Client: What chemical problem does this site on the Pedobacter RNA polymerase sigma-70 factor pose for a minibinder?

The target sequence is MQKELTDENLILAKIAIGDQQAFGILFNFYRNKVYGYALAILQEDAAAEEIVQDVFIKLWVKRTHLVQIENFGGFLRTTARNETLNALKKATVEQRNILKAHQETSDVDLATENEIQFKETKKLLETAIEKLPPQQKLVYQLCHIEGLKQADVANKLNLSPLTVKTHLRDAVKSIKNFLTTQDQIKVIPLLLFFVK

The 86-residue starting binder is SKAEEAGKKAKEALKEFIKVAEDPKSTPEEVTDAAVEALKAYNEAIVEVVDEIVESDEDDEDELEELMAKFPSNSEYLSLILSAMS

Structure prediction before any mutation:
């Protein structure tokens, strides 16, 4: 992937004086990078597109200052990071209100339902692990459950480090696919408990 | 690395939340605060991993896709937290 836009300083200078066509060139070159960054963190297409829009609106509004930036790629990355962190912060505030409301509920039926769901979730994760091909299951268990480093697992099993990495990747994908078919996206965070 | 350290902090925050949520002496505010800290630590870990990936000069598209396949979204993580608060 290109690291820098061809004639970037010239394009930034044109943008600084209001050239919308030059801004379009900048947008088309960088938008997918901003989108990919935001999508990886927020994992929602609409939210990531909103980040792209917010970032580039800010660039246009502050366009007269763009020529003063020595490293535009770094500036853009920082801007995208800040917008994404702001979105996460707003989500956390809303999530705190949800968690507080949940704790203030004295509904026994809600408490019983959540406990049953968590138990079912753990059982499904264990089932997904048991369904892995034998070598993938063994690599997953050693790396994620027993906490051995991938290099140590490669030596122990007489596998290349790349093979161990591939087996872990395939195992996680298989577990996630299984849980998705079981309508159990909620079990995905349990993979974090089994990683040392 | 910063990503590895953030990941360890996220795991410890989640373990602490579960300990607090399972303790019958914990107040609702203590459970909520621990849940919020687990969410914050998780978000920070994801950001640090993504930052590490994009700061490399290599094509990051495949690595970002692998990350998204491996780790839950914010809403998925919140759902786990809510389930454990029962």
């Amino acid at each position: 992937m290109q690291k820098e836009l061809t004639d970037e300083n010239l394009i930034l200078a044109k943008i600084a004086i209001g050239d919308q066509q030059a801004f379009g060139i900048l947008f088309n070159f960088y938008r997918n990078k901003v989108y990919g960054y935001a999508l990886a963190i927020l994992q929602e297409d609409a939210a990531a597109e909103e980040i792209v829009q917010d970032v580039f609106i800010k660039l246009w509004v502050k366009r007269t200052h763009l020529v003063q930036i020595e490293n535009f790629g770094g500036f853009l990355r920082t801007t995208a990071r800040n917008e994404t962190l702001n979105a996460l912060k707003k989500a956390t505030v809303e999530q705190r209100n949800i968690l507080k409301a949940h704790q203030e509920t004295s509904d026994v039926d809600l408490a019983t339902e959540n406990e049953i769901q968590f138990k079912e979730t753990k059982k499904l994760l264990e089932t997904a692990i048991e369904k892995l091909p034998p070598q993938q299951k063994l690599v997953y268990q050693l790396c994620h459950i027993e906490g051995l480093k991938q290099a140590d697992v490669a030596n122990k099993l007489n596998l290349s480090p790349l093979t161990v990495k591939t087996h872990l990747r395939d195992a996680v994908k298989s577990i996630k696919n299984f849980l998705t078919t079981q309508d159990q996206i909620k079990v995905i965070p349990l993979l974090l408990f089994f990683v040392k | 690395s910063k990503a590895e350290e953030a990941g360890k902090k996220a795991k410890e925050a989640l373990k602490e939340f579960i300990k607090v949520a399972e303790d019958p002496k914990s107040t609702p505010e203590e459970v909520t605060d621990a849940a919020v800290e687990a969410l914050k630590a998780y978000n920070e870990a994801i950001v640090e991993v993504v930052d590490e990936i994009v700061e490399s000069d290599e094509d990051d598209e495949d690595e970002l896709e692998e990350l998204m396949a491996k780790f839950p979204s914010n809403s998925e993580y919140l759902s786990l937290i809510l389930s454990a608060m029962s």

Consultant: The mostly helical surface mixes leucines, isoleucines and aromatic rings with glutamines, arginines and lysines. A binder has to cover greasy patches while leaving the polar groups between them access to water or a partner. All structures and binding outcomes here are computed, not measured.

Client: What happens with V36A/K70G in the binder?

Consultant: Val36 in helix 2 rests against target Arg96, while Lys70 in helix 3 grazes target His144, Val172, Ile188 and Leu191. The mutant is expected to be a comparable binder, so the starting design remains the parent, the best design so far. Ala36 still reaches Arg96, which may explain the tolerance, and Gly70 brushes target Lys176. Salt bridges to target Arg81 and Lys3 disappear without evident net cost.

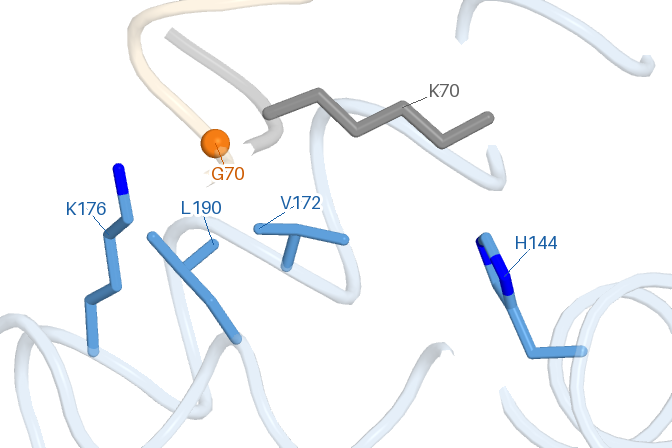
K70G near target His144, Val172, Lys176 and Leu190, with the old side chain gray, the new residue orange and target residues blue. Dashes in these pictures mark polar contacts in a single prediction; a bond that most other predictions lack is treated as absent in the text.

Client: What about L39I/A69E?

Consultant: Binder Leu39 in helix 2 lies against target Gln95, and Ala69 in helix 3 makes a backbone hydrogen bond to target Lys176. This mutant is expected to be a stronger binder and becomes the parent. Ile39 only skims target Gln95 and Leu99, as Glu69 does target Lys186. Elsewhere, binder Phe71 gains target Pro189 and binder Ser86 gains target Glu115, while other contacts lapse. The benefit may be indirect, and neither replacement can be credited alone.

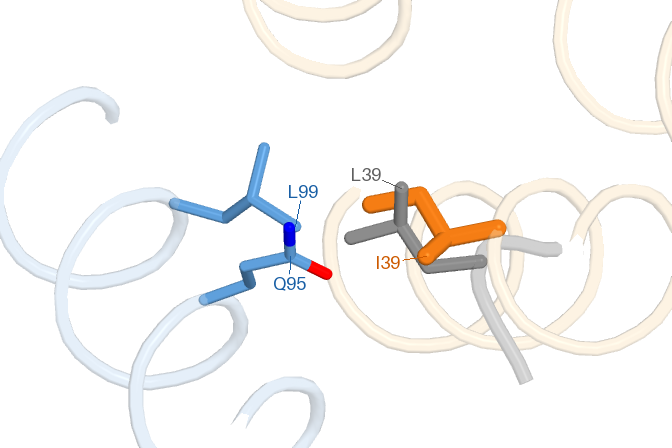
L39I beside target Gln95 and Leu99.

Client: How does M85Y fare?

Consultant: Met85 in helix 4 nestles among target Leu99, His102 and Gln103. With tyrosine, the design is expected to be a much weaker binder. Tyr85 makes only glancing contact with target Gln103, Ala111 and Asn114, and helix 2 rearranges its contacts around Gln103. A flexible methionine is probably easier to accommodate here than a rigid ring.

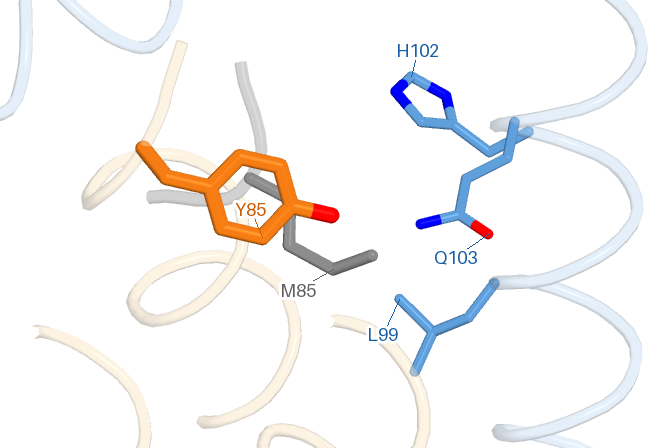
M85Y with target Leu99, His102 and Gln103.

Client: And K11V/L80F?

Consultant: Lys11 in helix 1 hydrogen-bonds to the backbone of target His144 and leans on target Phe194. Leu80 in helix 4 touches target Phe118 and Leu190. A stronger binder is expected, and both replacements join the parent. Val11 meets target Leu192 and Phe193, while Phe80 meets target Phe118, Thr121 and Pro189. Both plausibly suit these largely nonpolar surroundings, though their contributions cannot be separated.

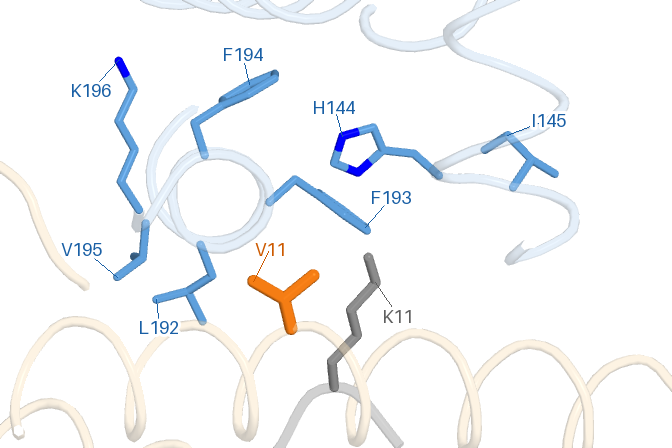
K11V near target His144, Leu192, Phe193 and Phe194.

Client: What does M68L do?

Consultant: Met68 in helix 3 sits against target Leu39, Ala40 and Gln43. The leucine version is expected to be a weaker binder, so methionine stays. Leu68 touches the same residues, leaving no obvious local explanation. Its shorter, branched shape may alter how the binder sits, since binder Leu78 loses target Gln95.

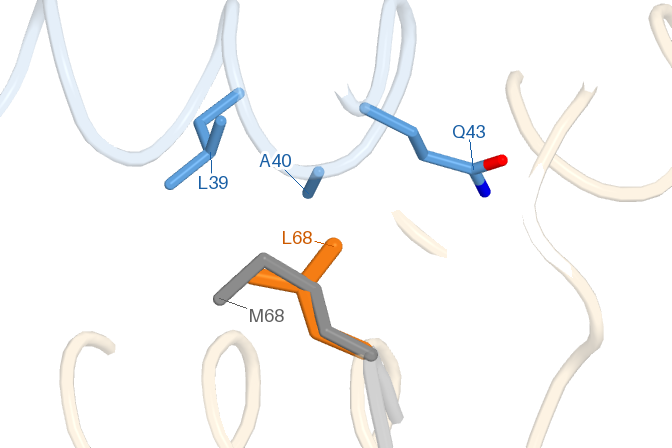
M68L against target Leu39, Ala40 and Gln43.

Client: What comes of N74V/S75R?

Consultant: Both lie in helix 4. Asn74 lightly touches target Ile41, Leu42, Leu88 and Gln95, and Ser75 grazes target Glu44. The result is expected to be a far weaker binder. Neither new side chain finds a lasting partner, the binder shifts, and helix 4 loses contacts with target Asn114, Phe118 and Thr121. Small polar residues may help seat this helix, but either replacement could be responsible.

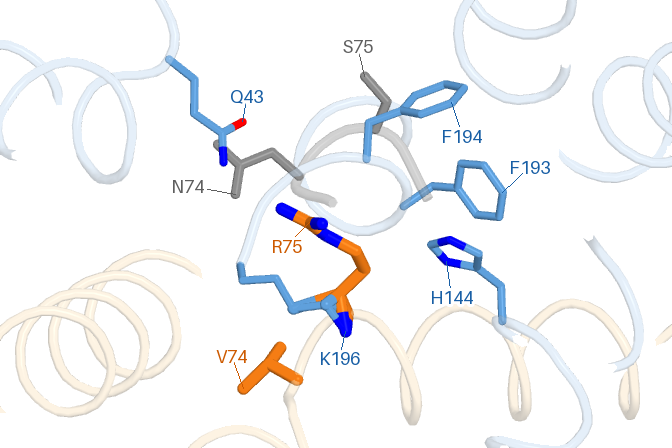
N74V/S75R, with the old binder laid onto the new pose, and target Gln43, His144, Phe193, Phe194 and Lys196.

Client: What about I39L/M85Y?

Consultant: Binder Ile39 skims target Gln95 and Leu99, and Met85 lies among target Leu99, His102 and Gln103. This combination is expected to be a weaker binder than the parent. The restored leucine rests on Gln95, and this time Tyr85 keeps the methionine's partners. Binder Val31 loses target Gln103 in both Tyr85 mutants, suggesting that the ring disturbs neighboring packing even when it finds room.

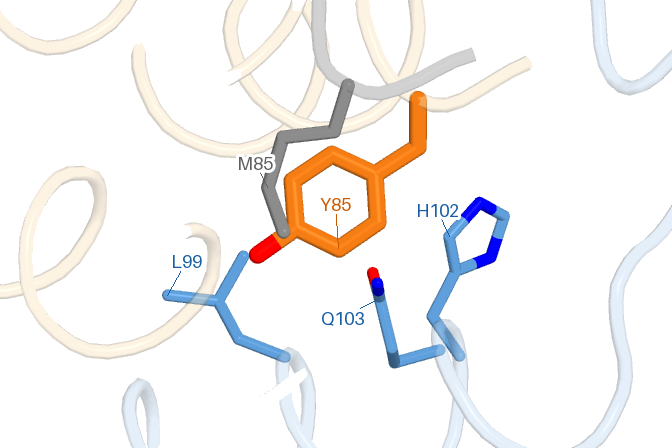
M85Y in the I39L/M85Y mutant, with target Leu99, His102 and Gln103.

Client: How does E69V/P72F turn out?

Consultant: In this parent Glu69 has no persistent partner, while Pro72, in the loop before helix 4, touches target Ile188. A much weaker binder is expected. Val69 stays unengaged and Phe72 spreads over target Val187, Ile188 and Pro189, but the binder moves and helix 4 loses contacts with target Thr121 and Phe118. Proline's rigidity may hold the loop in shape, although this pair does not isolate it.

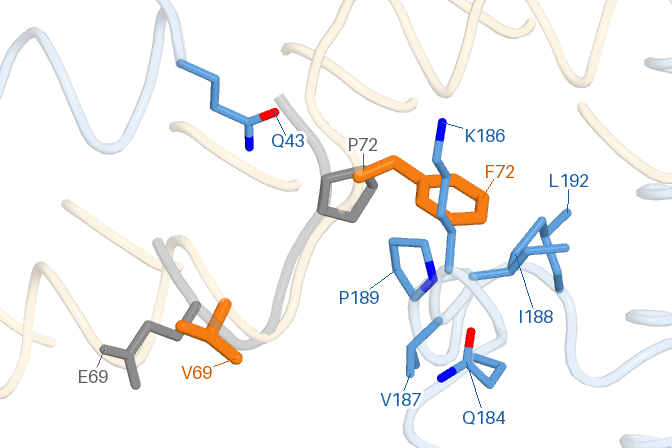
E69V/P72F near target Gln43, Lys186, Val187, Ile188 and Pro189.

Client: And N74Y?

Consultant: Asn74 sits at the edge of contact with target Ile41, Leu42, Leu88 and Gln95. The mutant is expected to be a far weaker binder. Yet Tyr74 presses against target Leu88, Ala91 and Gln95, hydrogen-bonding to Gln95 and the Ala91 backbone. Those contacts do not explain the decline; perhaps fitting so large a side chain costs more than they return.

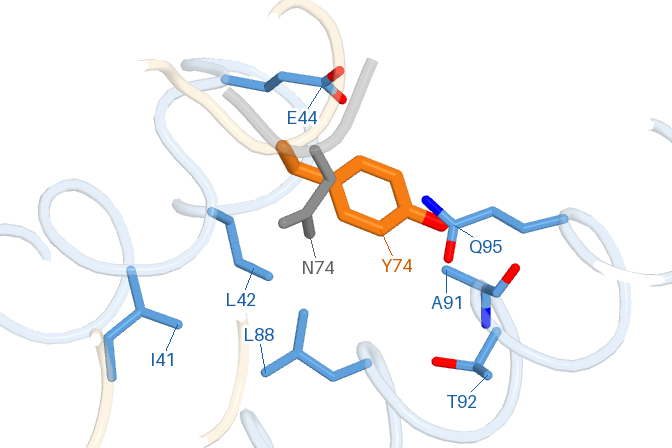
N74Y among target Ile41, Leu42, Leu88, Ala91 and Gln95.

Client: What is the effect of E58W/S75T?

Consultant: Glu58, in a loop, brushes target Lys3 and Lys33, and Ser75 just reaches target Glu44. The design is expected to be about as strong a binder as the parent, which is retained. Trp58 lies against target Lys33, Val34 and Arg77, binder Asp59 forms a salt bridge with Lys33, and Thr75 has no stable contact. The added packing may be too peripheral to matter.

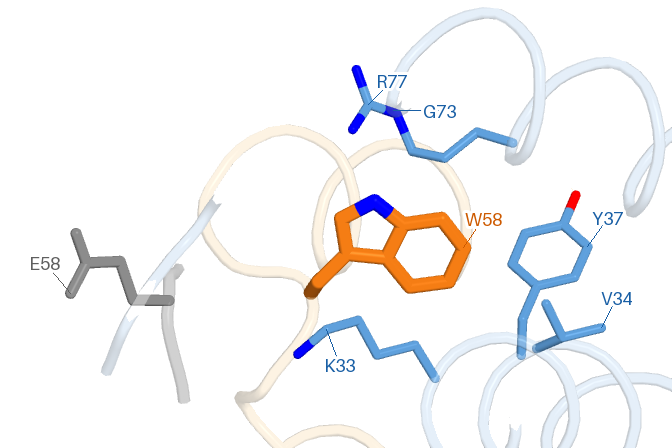
E58W, with the old binder laid onto the new pose, near target Lys33, Val34, Tyr37 and Arg77.

Client: What about D51Y?

Consultant: Asp51 in helix 2 hydrogen-bonds to target Tyr37 and forms a salt bridge with target Arg81. Here a weaker binder is expected. Tyr51 leans on Arg81 but makes neither polar interaction. The carboxylate probably matters because it satisfies a hydroxyl and a positive charge together.

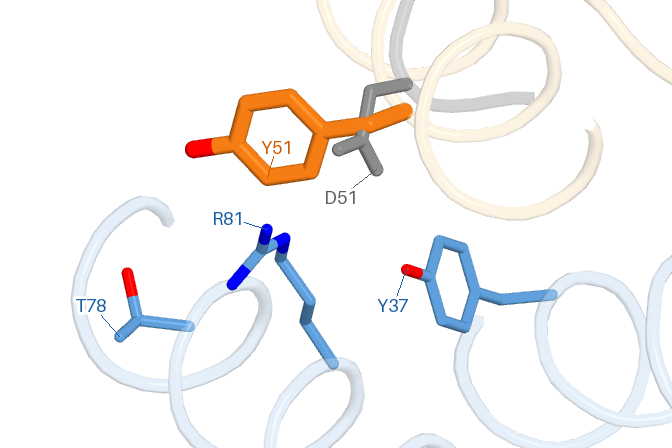
D51Y with target Tyr37, Thr78 and Arg81.

Client: How does D60E/K70T compare?

Consultant: Loop residue Asp60 forms a salt bridge with target Lys33, and Lys70 grazes target Leu191. The mutant is expected to be neither a stronger nor a weaker binder, so the parent stands. Glu60 loses the bridge, while Thr70 touches target Val172. Either the changes offset each other or this bridge contributes little, as is common where water competes.

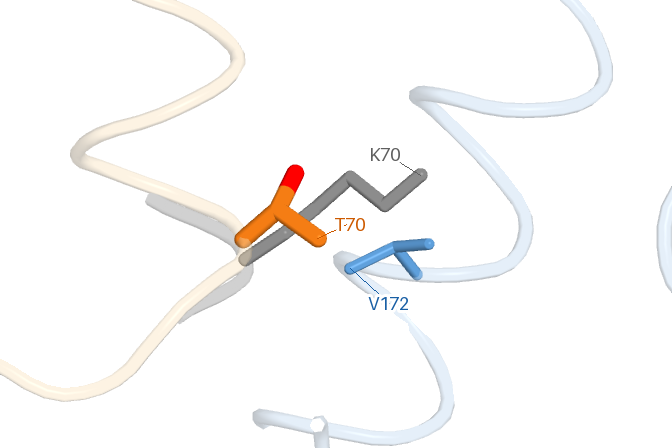
K70T beside target Val172, with the old binder laid onto the new pose.

Client: And A3E/A84R?

Consultant: Ala3 in helix 1 has no regular target contact, and Ala84 in helix 4 sits against target Phe118. Together the replacements are expected to give a weaker binder. Glu3 remains unengaged. Arg84 trades the ring contact for a hydrogen bond to the backbone of target Asn114, and nearby helix 4 packing is lost. That points toward the bulky, charged arginine, without excluding a role for Glu3.

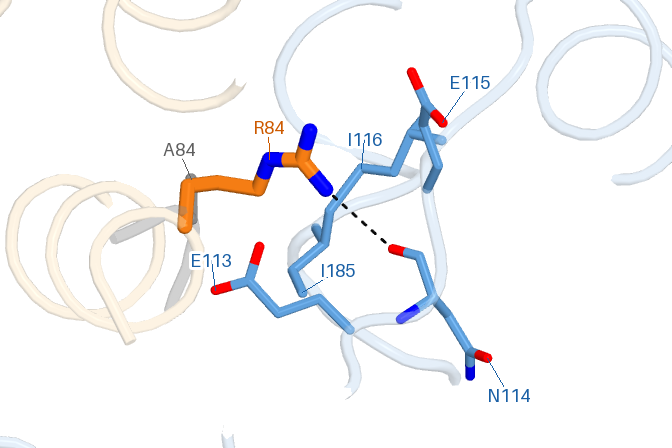
A84R, with the old binder laid onto the new pose, near target Glu113, Asn114, Glu115, Ile116 and Ile185.

Client: What happens with I39V/N74E?

Consultant: Ile39 lightly contacts target Gln95 and Leu99, as Asn74 does target Ile41, Leu42, Leu88 and Gln95. This is expected to be a much weaker binder. Val39 falls out of steady contact, Glu74 only grazes target Leu88, Ala91 and Gln95, and binder Lys40 loses target Thr92. A longer, charged side chain may fit poorly in the partly greasy niche around position 74, though Val39 could contribute.

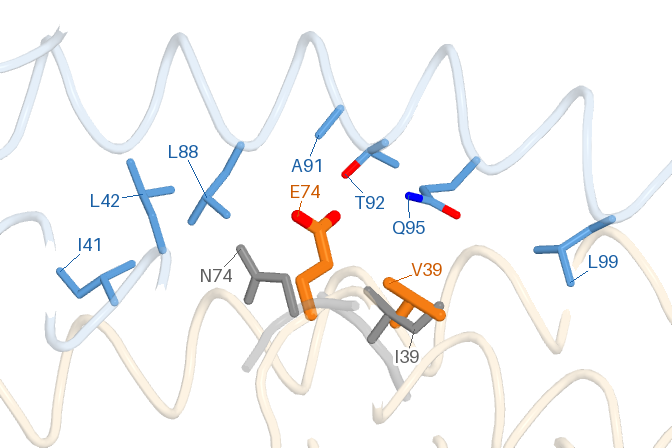
I39V/N74E among target Ile41, Leu88, Ala91, Thr92, Gln95 and Leu99.

Client: What does E4N change?

Consultant: Glu4 in helix 1 rests against target Lys196. An essentially equivalent binder is expected, and the parent keeps Glu4. Asn4 has no lasting partner, which suggests that this contact with the target's terminus is dispensable.

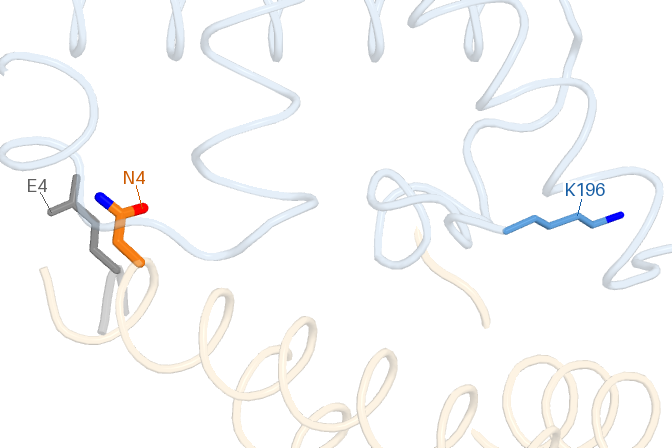
E4N beside target Lys196.

Client: How about L78F?

Consultant: Leu78 in helix 4 lies against target Gln95, Ile98 and Leu99. The mutant is expected to be a stronger binder and becomes the parent. Phe78 keeps those partners, probably covering them more fully. Binder Asn74 now settles against target Leu88 and hydrogen-bonds to Gln95, and binder Val47 gains target Arg81, although binder Ala35 loses Leu99.

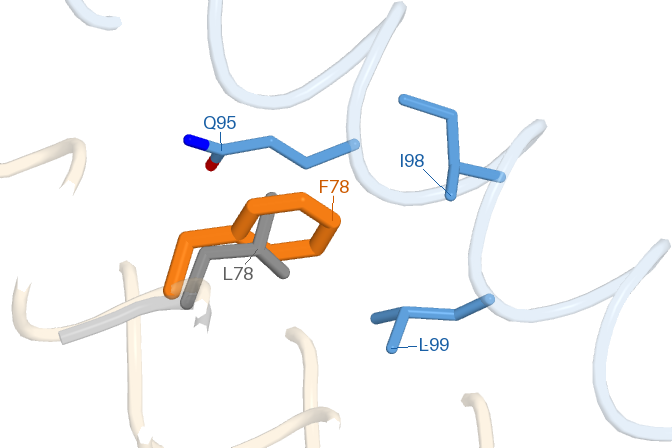
L78F against target Gln95, Ile98 and Leu99.

Client: Which design is best overall?

Consultant: The one carrying K11V/L39I/A69E/L78F/L80F. It is expected to be a far stronger binder than the starting design, and its interface is predicted with confidence.

Its sequence is SKAEEAGKKAVEALKEFIKVAEDPKSTPEEVTDAAVEAIKAYNEAIVEVVDEIVESDEDDEDELEELMEKFPSNSEYFSFILSAMS

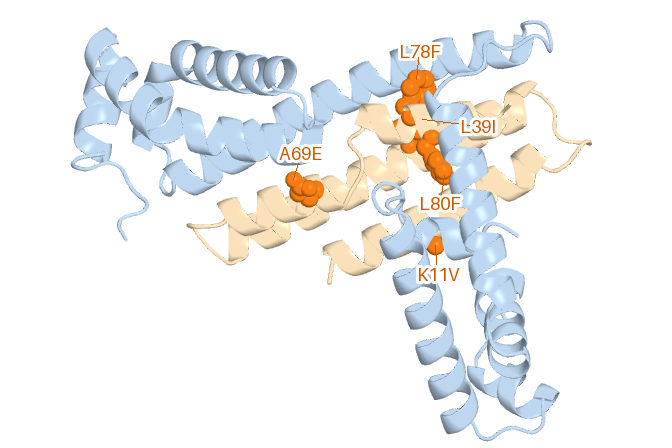
The final complex, with the target pale blue, the binder pale orange and the side chains that differ from the start as orange spheres.

Client: What does this target want from a binder?

Consultant: The predictions favor an interface carried mainly by binder helices 2 and 4. On helix 4, they favor aromatic Phe78 against target Gln95, Ile98 and Leu99, and flexible Met85 against target Leu99, His102 and Gln103. Binder Phe80 and small Ala84 cover target Phe118, while nonpolar Val11 meets target Leu191, though the evidence for those three comes from paired replacements.

On helix 2, aliphatic Ile46, Val47 and Val50 cover target Ile41, and Asp51 supplies a carboxylate for target Tyr37 and Arg81. The predictions also favor keeping binder Met68, compact, neutral Asn74 and probably Pro72. They disfavor tyrosine at binder positions 51, 74 and 85, leucine at 68 and probably arginine at 84, whereas positions 4, 58, 60 and 70 appear tolerant. Above all, they argue against adding contacts at the expense of how helix 4 sits.